Researcher: The target is endoribonuclease YbeY from Gemmatimonadota: MLMGVARRVLAWERAPAGSRVEITLLSAAAMRRLNRRATGRRGLTDVIAYALPQPDGRLVGDVYICPAAAARVARNGVGMNEELMRLAVHGTLHVLGYDHPESARRTRSAMWRLQERYVQRLVRSRR

The starting nanobody, numbered sequentially along its chain, is: QVQLQESGGGLVQPGGSLRLSCAASGTDLSRYPTGWYRQAPGKERELVASINFLGATSYAESVEGRFTISRDNVKNTLYLQMNSLKPEDTAMYYCRDFYHGSWGQGTQVTVSS

Co-folded model of the target and the binder:
């Protein structure tokens, strides 16, 4: 499911052939450890994404998602599958080089608007 | 503001070794992918090695097995160990922070008998 989401975003963004995003689900404990290593913070976060540019021009990256963090949002009126899709889209856009502010202004960014368009396309296509 | 300072280049004979360093400020090399590019006279810059925060690496075919990229997160410094150097490795070498797109000034490597 989530690997298919990443593939669709890569295709929509016209990533070079052979580009790839790996999605790994982490426990809360594992995500806290990764977040501390990546940002120096001890808290839980829902997604971390990293690119590894290739000399041949392909885009390769990893997206780490914490389902426990996603479940908290899902219980607040957003379906679990939709939230997991959103995190996969979000992480893949970061692999592609998009970024956003870390503040509350995040939801007004161009990246956020693009993310939400892709999420809506994915939701509509899942009959 | 991102600043990148390369060092460690020089003149070396074929088969020799050099270790390049790239000291960074204004960015955290452990958070974003980083890498080494080179530019030979009359050619475009090419990516020769990259590394991400997990320590995963990628190399151009022309340098694989001879060059090793690494990072010291405490010193916020990127390295390129260059072994078995060949005349075709002669170039200006640059480090780059792929997220900010910043370049250093470069350090010259010349491999000649």
């Amino acid at each position: 499911m989530l690997m298919g989401v990443a593939r669709r975003v890569l295709a929509w963004e016209r990533a070079p052939a052979g580009s790839r995003v790996e999605i790994t689900l982490l426990s809360a404990a594992a995500m806290r450890r990764l977040n501390r290593r990546a940002t120096g913070r001890r808290g839980l976060t829902d997604v971390i994404a990293y690119a590894l540019p290739q000399p041949d021009g392909r885009l390769v990256g990893d997206v780490y998602i914490c389902p426990a963090a996603a479940a908290r949002v899902a219980r607040n009126g957003v379906g679990m599958n939709e939230e997991l899709m959103r995190l996969a889209v979000h992480g893949t856009l970061h692999v592609l080089g998009y970024d956003h502010p870390e503040s509350a202004r995040r939801t007004r960014s161009a990246m956020w608007r693009l993310q939400e368009r892709y999420v809506q396309r994915l939701v509509r296509s899942r009959r | 503001q991102v600043q990148l300072q390369e060092s460690g280049g020089g003149l070396v004979q074929p088969g020799g070794s050099l270790r390049l360093s790239c000291a960074a400020s204004g960015t955290d090399l452990s958070r974003y992918p980083t890498g080494w590019y080179r530019q030979a006279p009359g050619k475009e810059r090419e990516l020769v090695a990259s590394i991400n925060f997990l320590g995963a690496t990628s190399y151009a075919e022309s340098v694989e097995g001879r060059f090793t990229i690494s990072r010291d997160n405490v010193k916020n410094t990127l390295y390129l160990q260059m072994n078995s150097l060949k005349p075709e490795d002669t170039a200006m070498y640059y480090c780059r922070d792929f997220y900010h797109g910043s370049w250093g000034q470069g350090t010259q490597v010349t491999v000649s008998s």

Modeller: All structures and binding outcomes here are computed predictions, and none is an experimental measurement.

Researcher: The first step is T34M, in the nanobody's CDR1. What does it do?

Modeller: T34 has no consistent contact with the target. The mutation is predicted to leave binding about the same. The variant cannot be placed reliably on the target, so the methionine's role is unclear. The starting design remains the template, meaning the best design so far, on which each step builds.

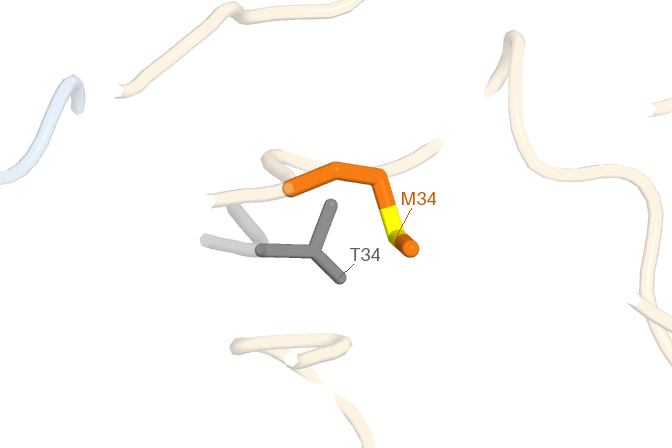
Close-up of T34M with the old side chain gray and the new one orange; target residues, blue in other close-ups, are too distant to be drawn. Dashes in these pictures mark polar contacts in a single prediction; only those that persist from model to model count as bonds in the text.

Researcher: What about N52T, L54I, T57F and Y59S together in CDR2?

Modeller: L54 rests against target Y64. The others make only glancing contacts: N52 with target A51, L52 and D62, T57 with target L52, and Y59 with target P55. This combination is predicted to impair binding and is dropped. No dependable bound structure emerges, and the loss cannot be assigned to any one mutation.

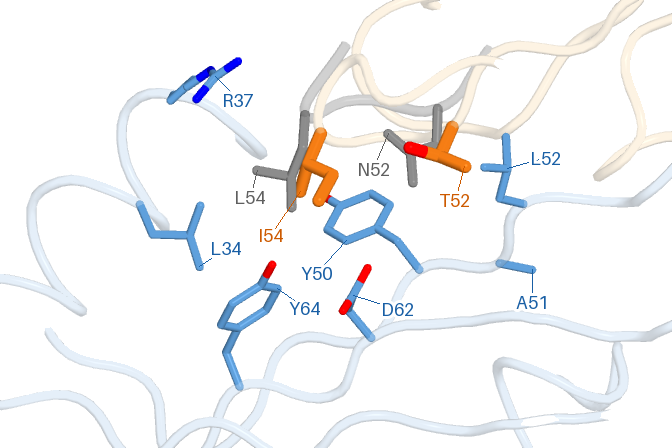
L54I and N52T, overlaid on the earlier pose, near target Y50, A51, L52, D62 and Y64.

Researcher: How does F53V fare, in the same loop?

Modeller: F53 lies against target L34, A38 and Y50. Valine is predicted to impair binding, so the template stays. Its contacts are uncertain, but a short side chain that branches right beside the backbone may fit this loop position poorly.

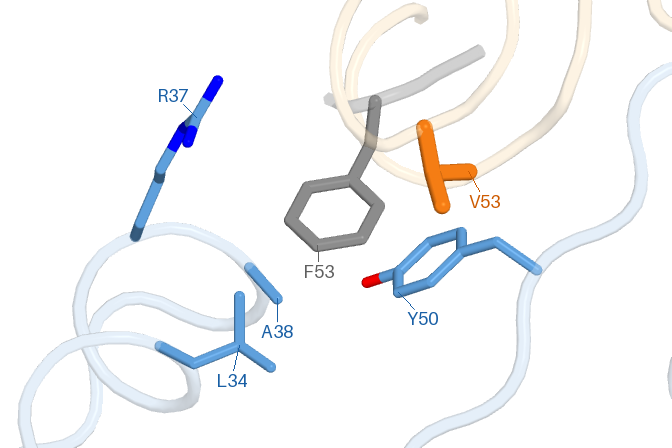
F53V, overlaid on the earlier pose, with target L34, R37, A38 and Y50.

Researcher: And L54Q, next door?

Modeller: This replaces the leucine touching target Y64, and it is predicted to impair binding. The template keeps L54. The glutamine cannot be located with confidence, though a polar amide is plausibly a poorer partner for that aromatic ring than a nonpolar side chain.

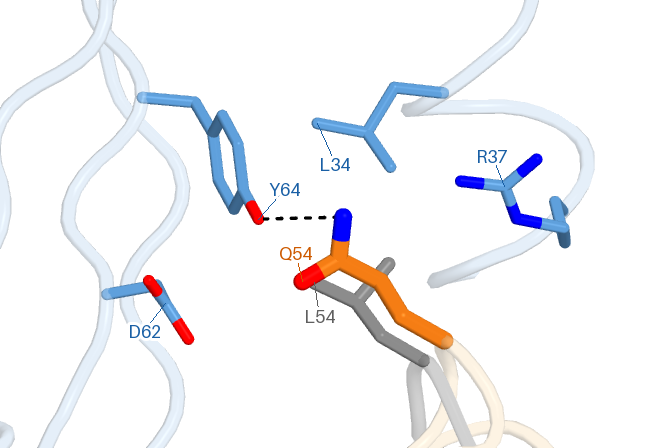
L54Q beside target L34, R37, D62 and Y64.

Researcher: What happens with R31V in CDR1?

Modeller: R31 only grazes target A38, T39 and Y50. Valine is predicted to impair binding and is not kept. There is no trustworthy model of the new interface, and such faint original contacts do not explain the loss.

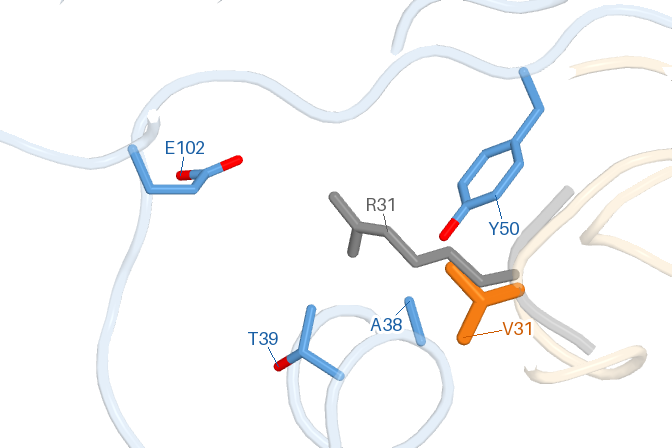
R31V, overlaid on the earlier pose, with target A38, T39, Y50 and E102.

Researcher: In CDR3, what does F98L do?

Modeller: F98 sits against target P53. Swapping it for leucine is predicted to impair binding, so the template is unchanged. The variant's placement is uncertain. Aromatic rings often stack well on proline, which suggests that being hydrophobic is not enough here.

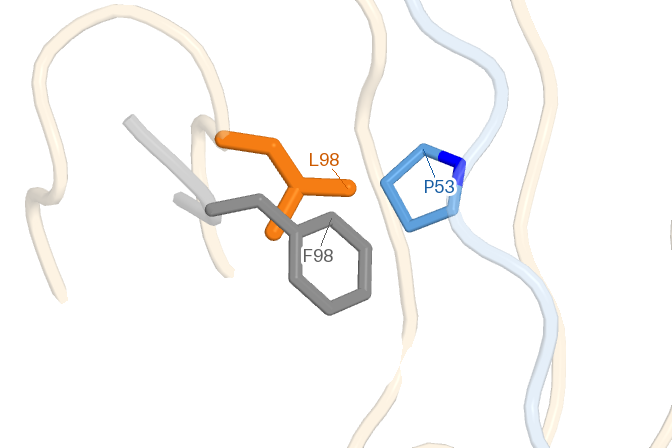
F98L next to target P53.

Researcher: Back in CDR2, how about F53I?

Modeller: Again the ring touching target L34, A38 and Y50 is removed. Isoleucine is predicted to impair binding and is set aside, with no clear picture of its contacts. Like valine, it branches at the beta carbon, so the trouble may lie in that shared shape.

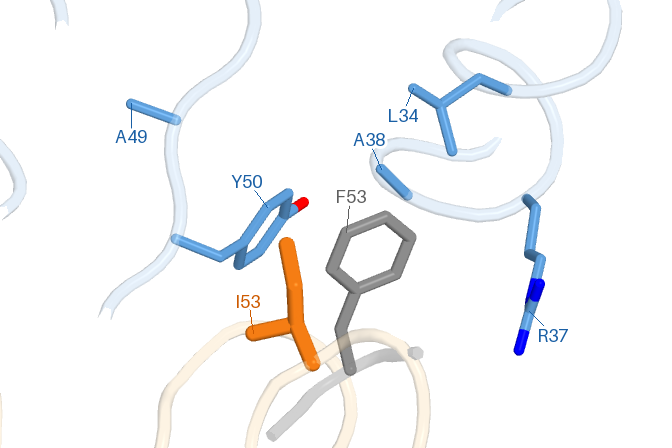
F53I, overlaid on the earlier pose, with target L34, R37, A38, A49 and Y50.

Researcher: What comes of Y59F?

Modeller: Y59 just brushes target P55. Predicted binding is essentially unchanged, and the template keeps its tyrosine. The bound arrangement is unresolved, but the outcome suggests that the hydroxyl contributes little.

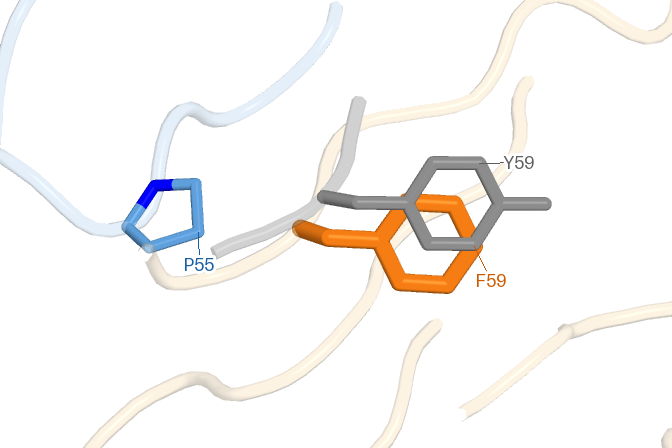
Y59F near target P55.

Researcher: And the neighbouring mutation, S58A?

Modeller: S58 forms a hydrogen bond with target Q54. Alanine is predicted to improve binding, and this variant becomes the template. A58 gives up that bond and rests on target L52. A hydrogen bond may be worth little when water can replace it, whereas a methyl group against a leucine buries nonpolar surface, which could account for the gain.

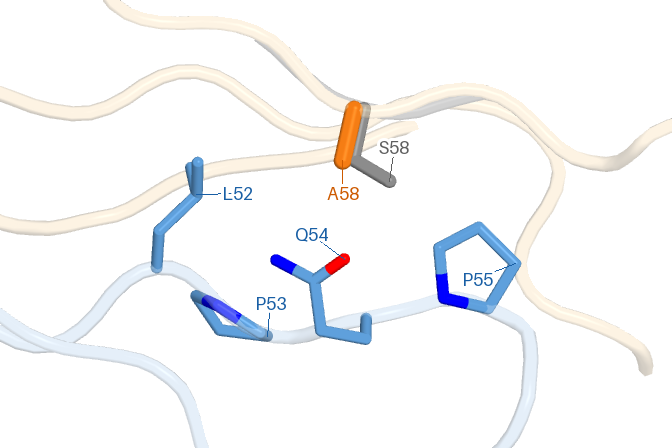
S58A with target L52, P53, Q54 and P55.

Researcher: With A58 in place, what does F53E do?

Modeller: It puts a charged side chain where phenylalanine contacts target L34, A38 and Y50. The mutation is predicted to improve binding greatly and joins S58A in the template. E53 keeps only the contact with target Y50, while the nanobody's N52 gains a hydrogen bond to the backbone of target A51.

Unlike valine and isoleucine, glutamate is unbranched near the backbone. Its flexible stem may lie along the tyrosine while letting CDR2 settle against the target strand containing Y50 and A51. No salt bridge appears, so the contacts give no reason to credit the charge itself.

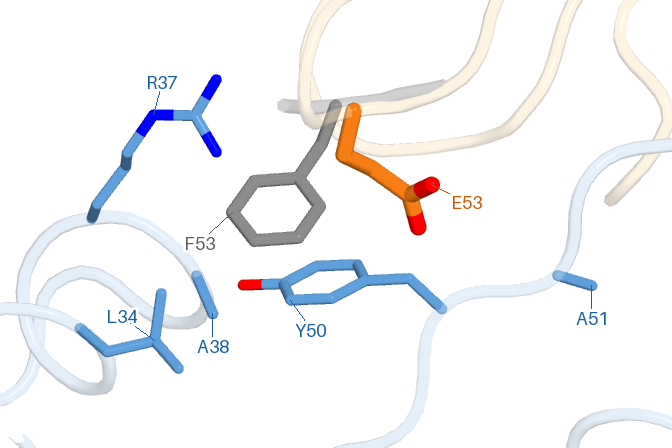
F53E with target L34, R37, A38, Y50 and A51.

Researcher: The next step combines S50W, A56R, A58Y and F98D. How does it turn out?

Modeller: S50 touches target P53 and hydrogen-bonds to its backbone. A56 and A58 both lie on target L52, and F98 meets target P53. Together the mutations are predicted to impair binding severely, and none is kept. No reliable complex is obtained. Three small residues become bulky, perhaps crowding target L52 and P53, and an aromatic ring gives way to a charge, but these effects cannot be separated.

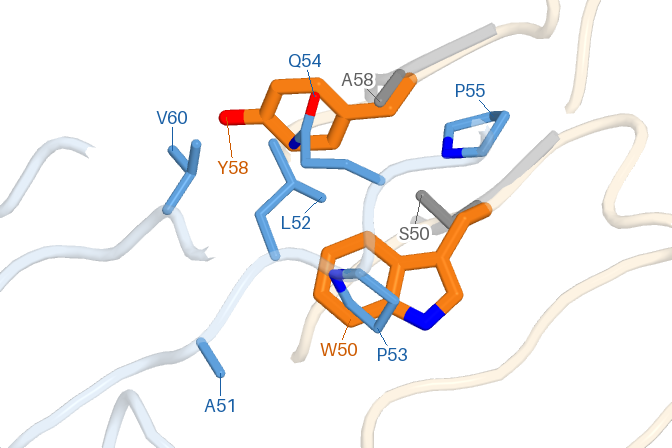
A58Y and S50W, overlaid on the earlier pose, along target A51, L52, P53, Q54 and P55.

Researcher: What about T34M, S50V, L54P and F98Y together?

Modeller: In the template, T34 has no lasting target contact, and S50 has its contact and backbone hydrogen bond with target P53. L54 touches target Y50 and Y64, and F98 touches target P53. The set is predicted to improve binding, so all four enter the template.

M34 still has no steady partner. V50 loses the hydrogen bond but lies against target L52 and P53, and P54 retains target Y50. The nanobody's Y98 contacts target A51, P53, L96 and G97, and hydrogen-bonds to the backbone of target V95, L96 and G97. Its neighbour Y99 gains a contact with target H94 and a hydrogen bond to that residue's backbone. Meanwhile, nanobody P33 shifts from target P53 to A51, and framework L47 loses target P53 and Q54.

Tyrosine plausibly preserves the ring against proline while adding a hydroxyl for the backbone groups at the end of a target helix, and valine may suit the nonpolar leucine and proline. Since the mutations arrive together, none can take sole credit.

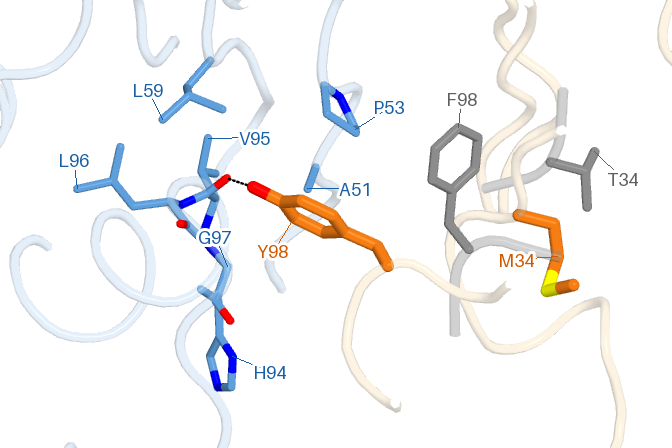
F98Y and T34M, with target A51, P53, H94, V95, L96 and G97.

Researcher: How do V50L, N52R, E53N and A58P fare as a group?

Modeller: V50 contacts target L52 and P53, and N52 bonds to the backbone of target A51. N52 and A58 both touch target L52, while E53 lies on target Y50. The group is predicted to impair binding sharply, so the template stands. The new contacts cannot be established. Larger residues at positions 50 and 52 might push CDR2 away, and proline at 58 might distort its backbone, but the individual effects are unknown.

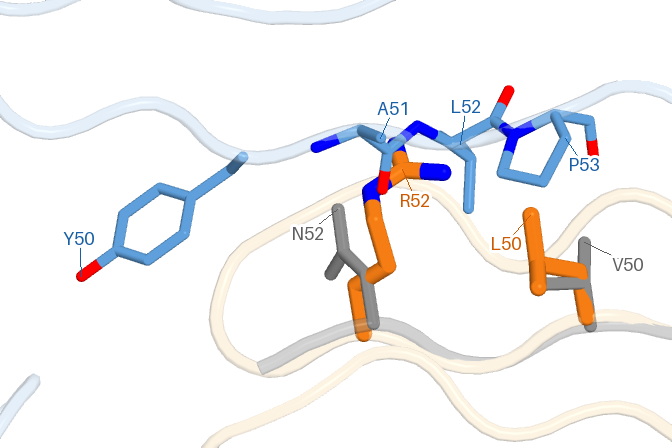
N52R and V50L, overlaid on the earlier pose, with target Y50, A51, L52 and P53.

Researcher: What does Y98S do on its own?

Modeller: The nanobody's Y98 spans target A51 and P53 on one side and V95 through G97 on the other. Serine is predicted to impair binding heavily and is discarded. The nanobody docks differently, with S98 touching only target G97. Serine has a hydroxyl too, but probably lacks the reach and surface to bridge the two patches.

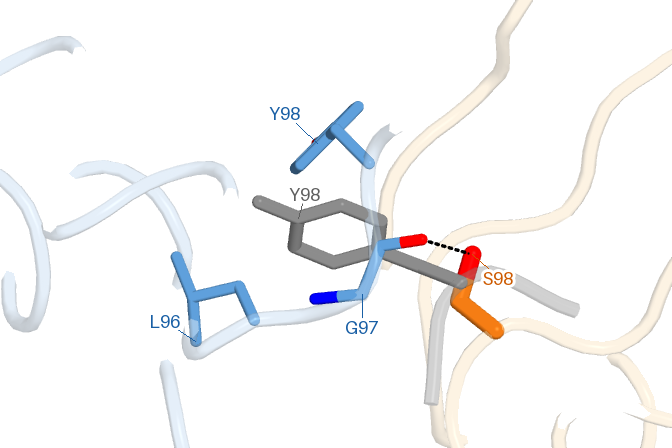
Y98S, with the earlier nanobody overlaid on the new pose, near target L96, G97 and Y98.

Researcher: And N52D alone?

Modeller: N52 touches target L52 and hydrogen-bonds to the backbone of target A51. Aspartate is predicted to impair binding by a wide margin, so asparagine stays. The variant has no well-defined placement. The two side chains are nearly the same size, but aspartate is charged and lacks the amide's hydrogen-bond donor, which could make it a poor partner for a backbone carbonyl.

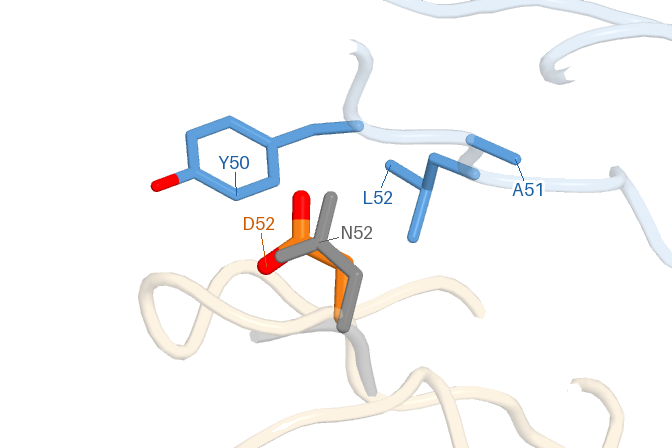
N52D, overlaid on the earlier pose, with target Y50, A51 and L52.

Researcher: What is the outcome for Y98H?

Modeller: The tyrosine being replaced contacts target A51, P53, L96 and G97 and bonds to the backbone from V95 to G97. Histidine is predicted to impair binding greatly, and the template retains Y98. Where the variant sits is unclear. Histidine is aromatic and can form hydrogen bonds, but its smaller, more polar ring may fall short of the backbone that tyrosine reaches.

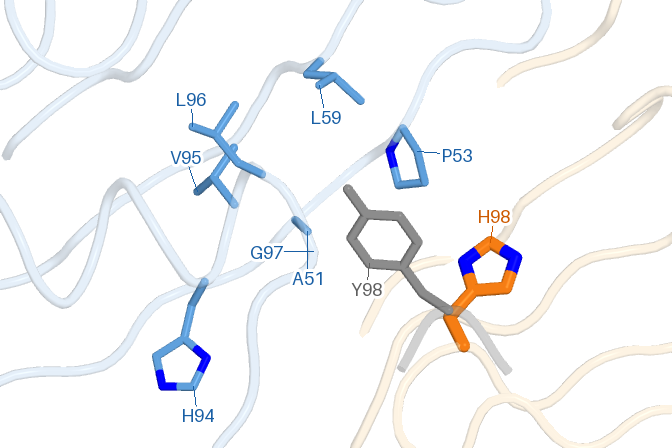
Y98H, overlaid on the earlier pose, with target A51, P53, V95, L96 and G97.

Researcher: How about Y59A?

Modeller: Y59 has only a light contact with target P55. Alanine is predicted to impair binding and is not adopted. A59 still skims that proline, but contacts disappear elsewhere: nanobody P33 and Y98 both lose target A51, and V50 loses target L52. Since phenylalanine is tolerated in the starting design, the ring may support the nanobody's binding surface indirectly.

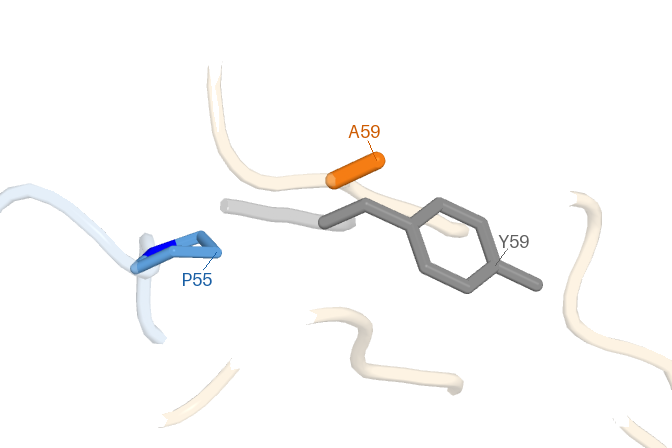
Y59A near target P55.

Researcher: Which design is best overall?

Modeller: The template carrying T34M, S50V, F53E, L54P, S58A and F98Y. It is predicted to bind far better than the starting design, and its interface is modelled with confidence: QVQLQESGGGLVQPGGSLRLSCAASGTDLSRYPMGWYRQAPGKERELVAVINEPGATAYAESVEGRFTISRDNVKNTLYLQMNSLKPEDTAMYYCRDYYHGSWGQGTQVTVSS

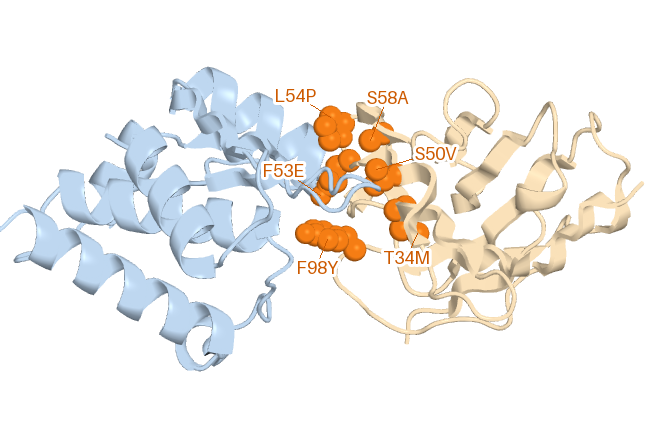
The whole final complex, with the target pale blue, the nanobody pale orange and the side chains that differ from the start as orange spheres.

Researcher: What does this target want from a binder?

Modeller: The predictions favor a close fit along target Y50 to P55. In CDR2, that means compact nonpolar residues, V50, A56 and A58, around target L52, and a neutral amide at N52 to bond with the backbone of target A51. Glutamate is the preferred residue among those tried at 53, lying with P54 against target Y50. Framework L47 and A60 cover target P55, and an aromatic ring at nanobody position 59 appears to lend support.

In CDR3, they favor tyrosine at 98, linking target A51 and P53 to the backbone of V95 through G97. Nanobody Y99 extends the interface over target H94, G97, Y98 and D99, while H100 hydrogen-bonds to target D99. In CDR1, R31 bonds to the backbone of target T39 and P33 rests on target A51.

On the nanobody, the predictions argue against valine at 31, aspartate at 52, beta-branched residues at 53, glutamine at 54, alanine at 59, and leucine, serine or histidine at 98. Bulky residues at 50, 56 and 58 also look unfavorable, although that evidence comes only from combined mutations.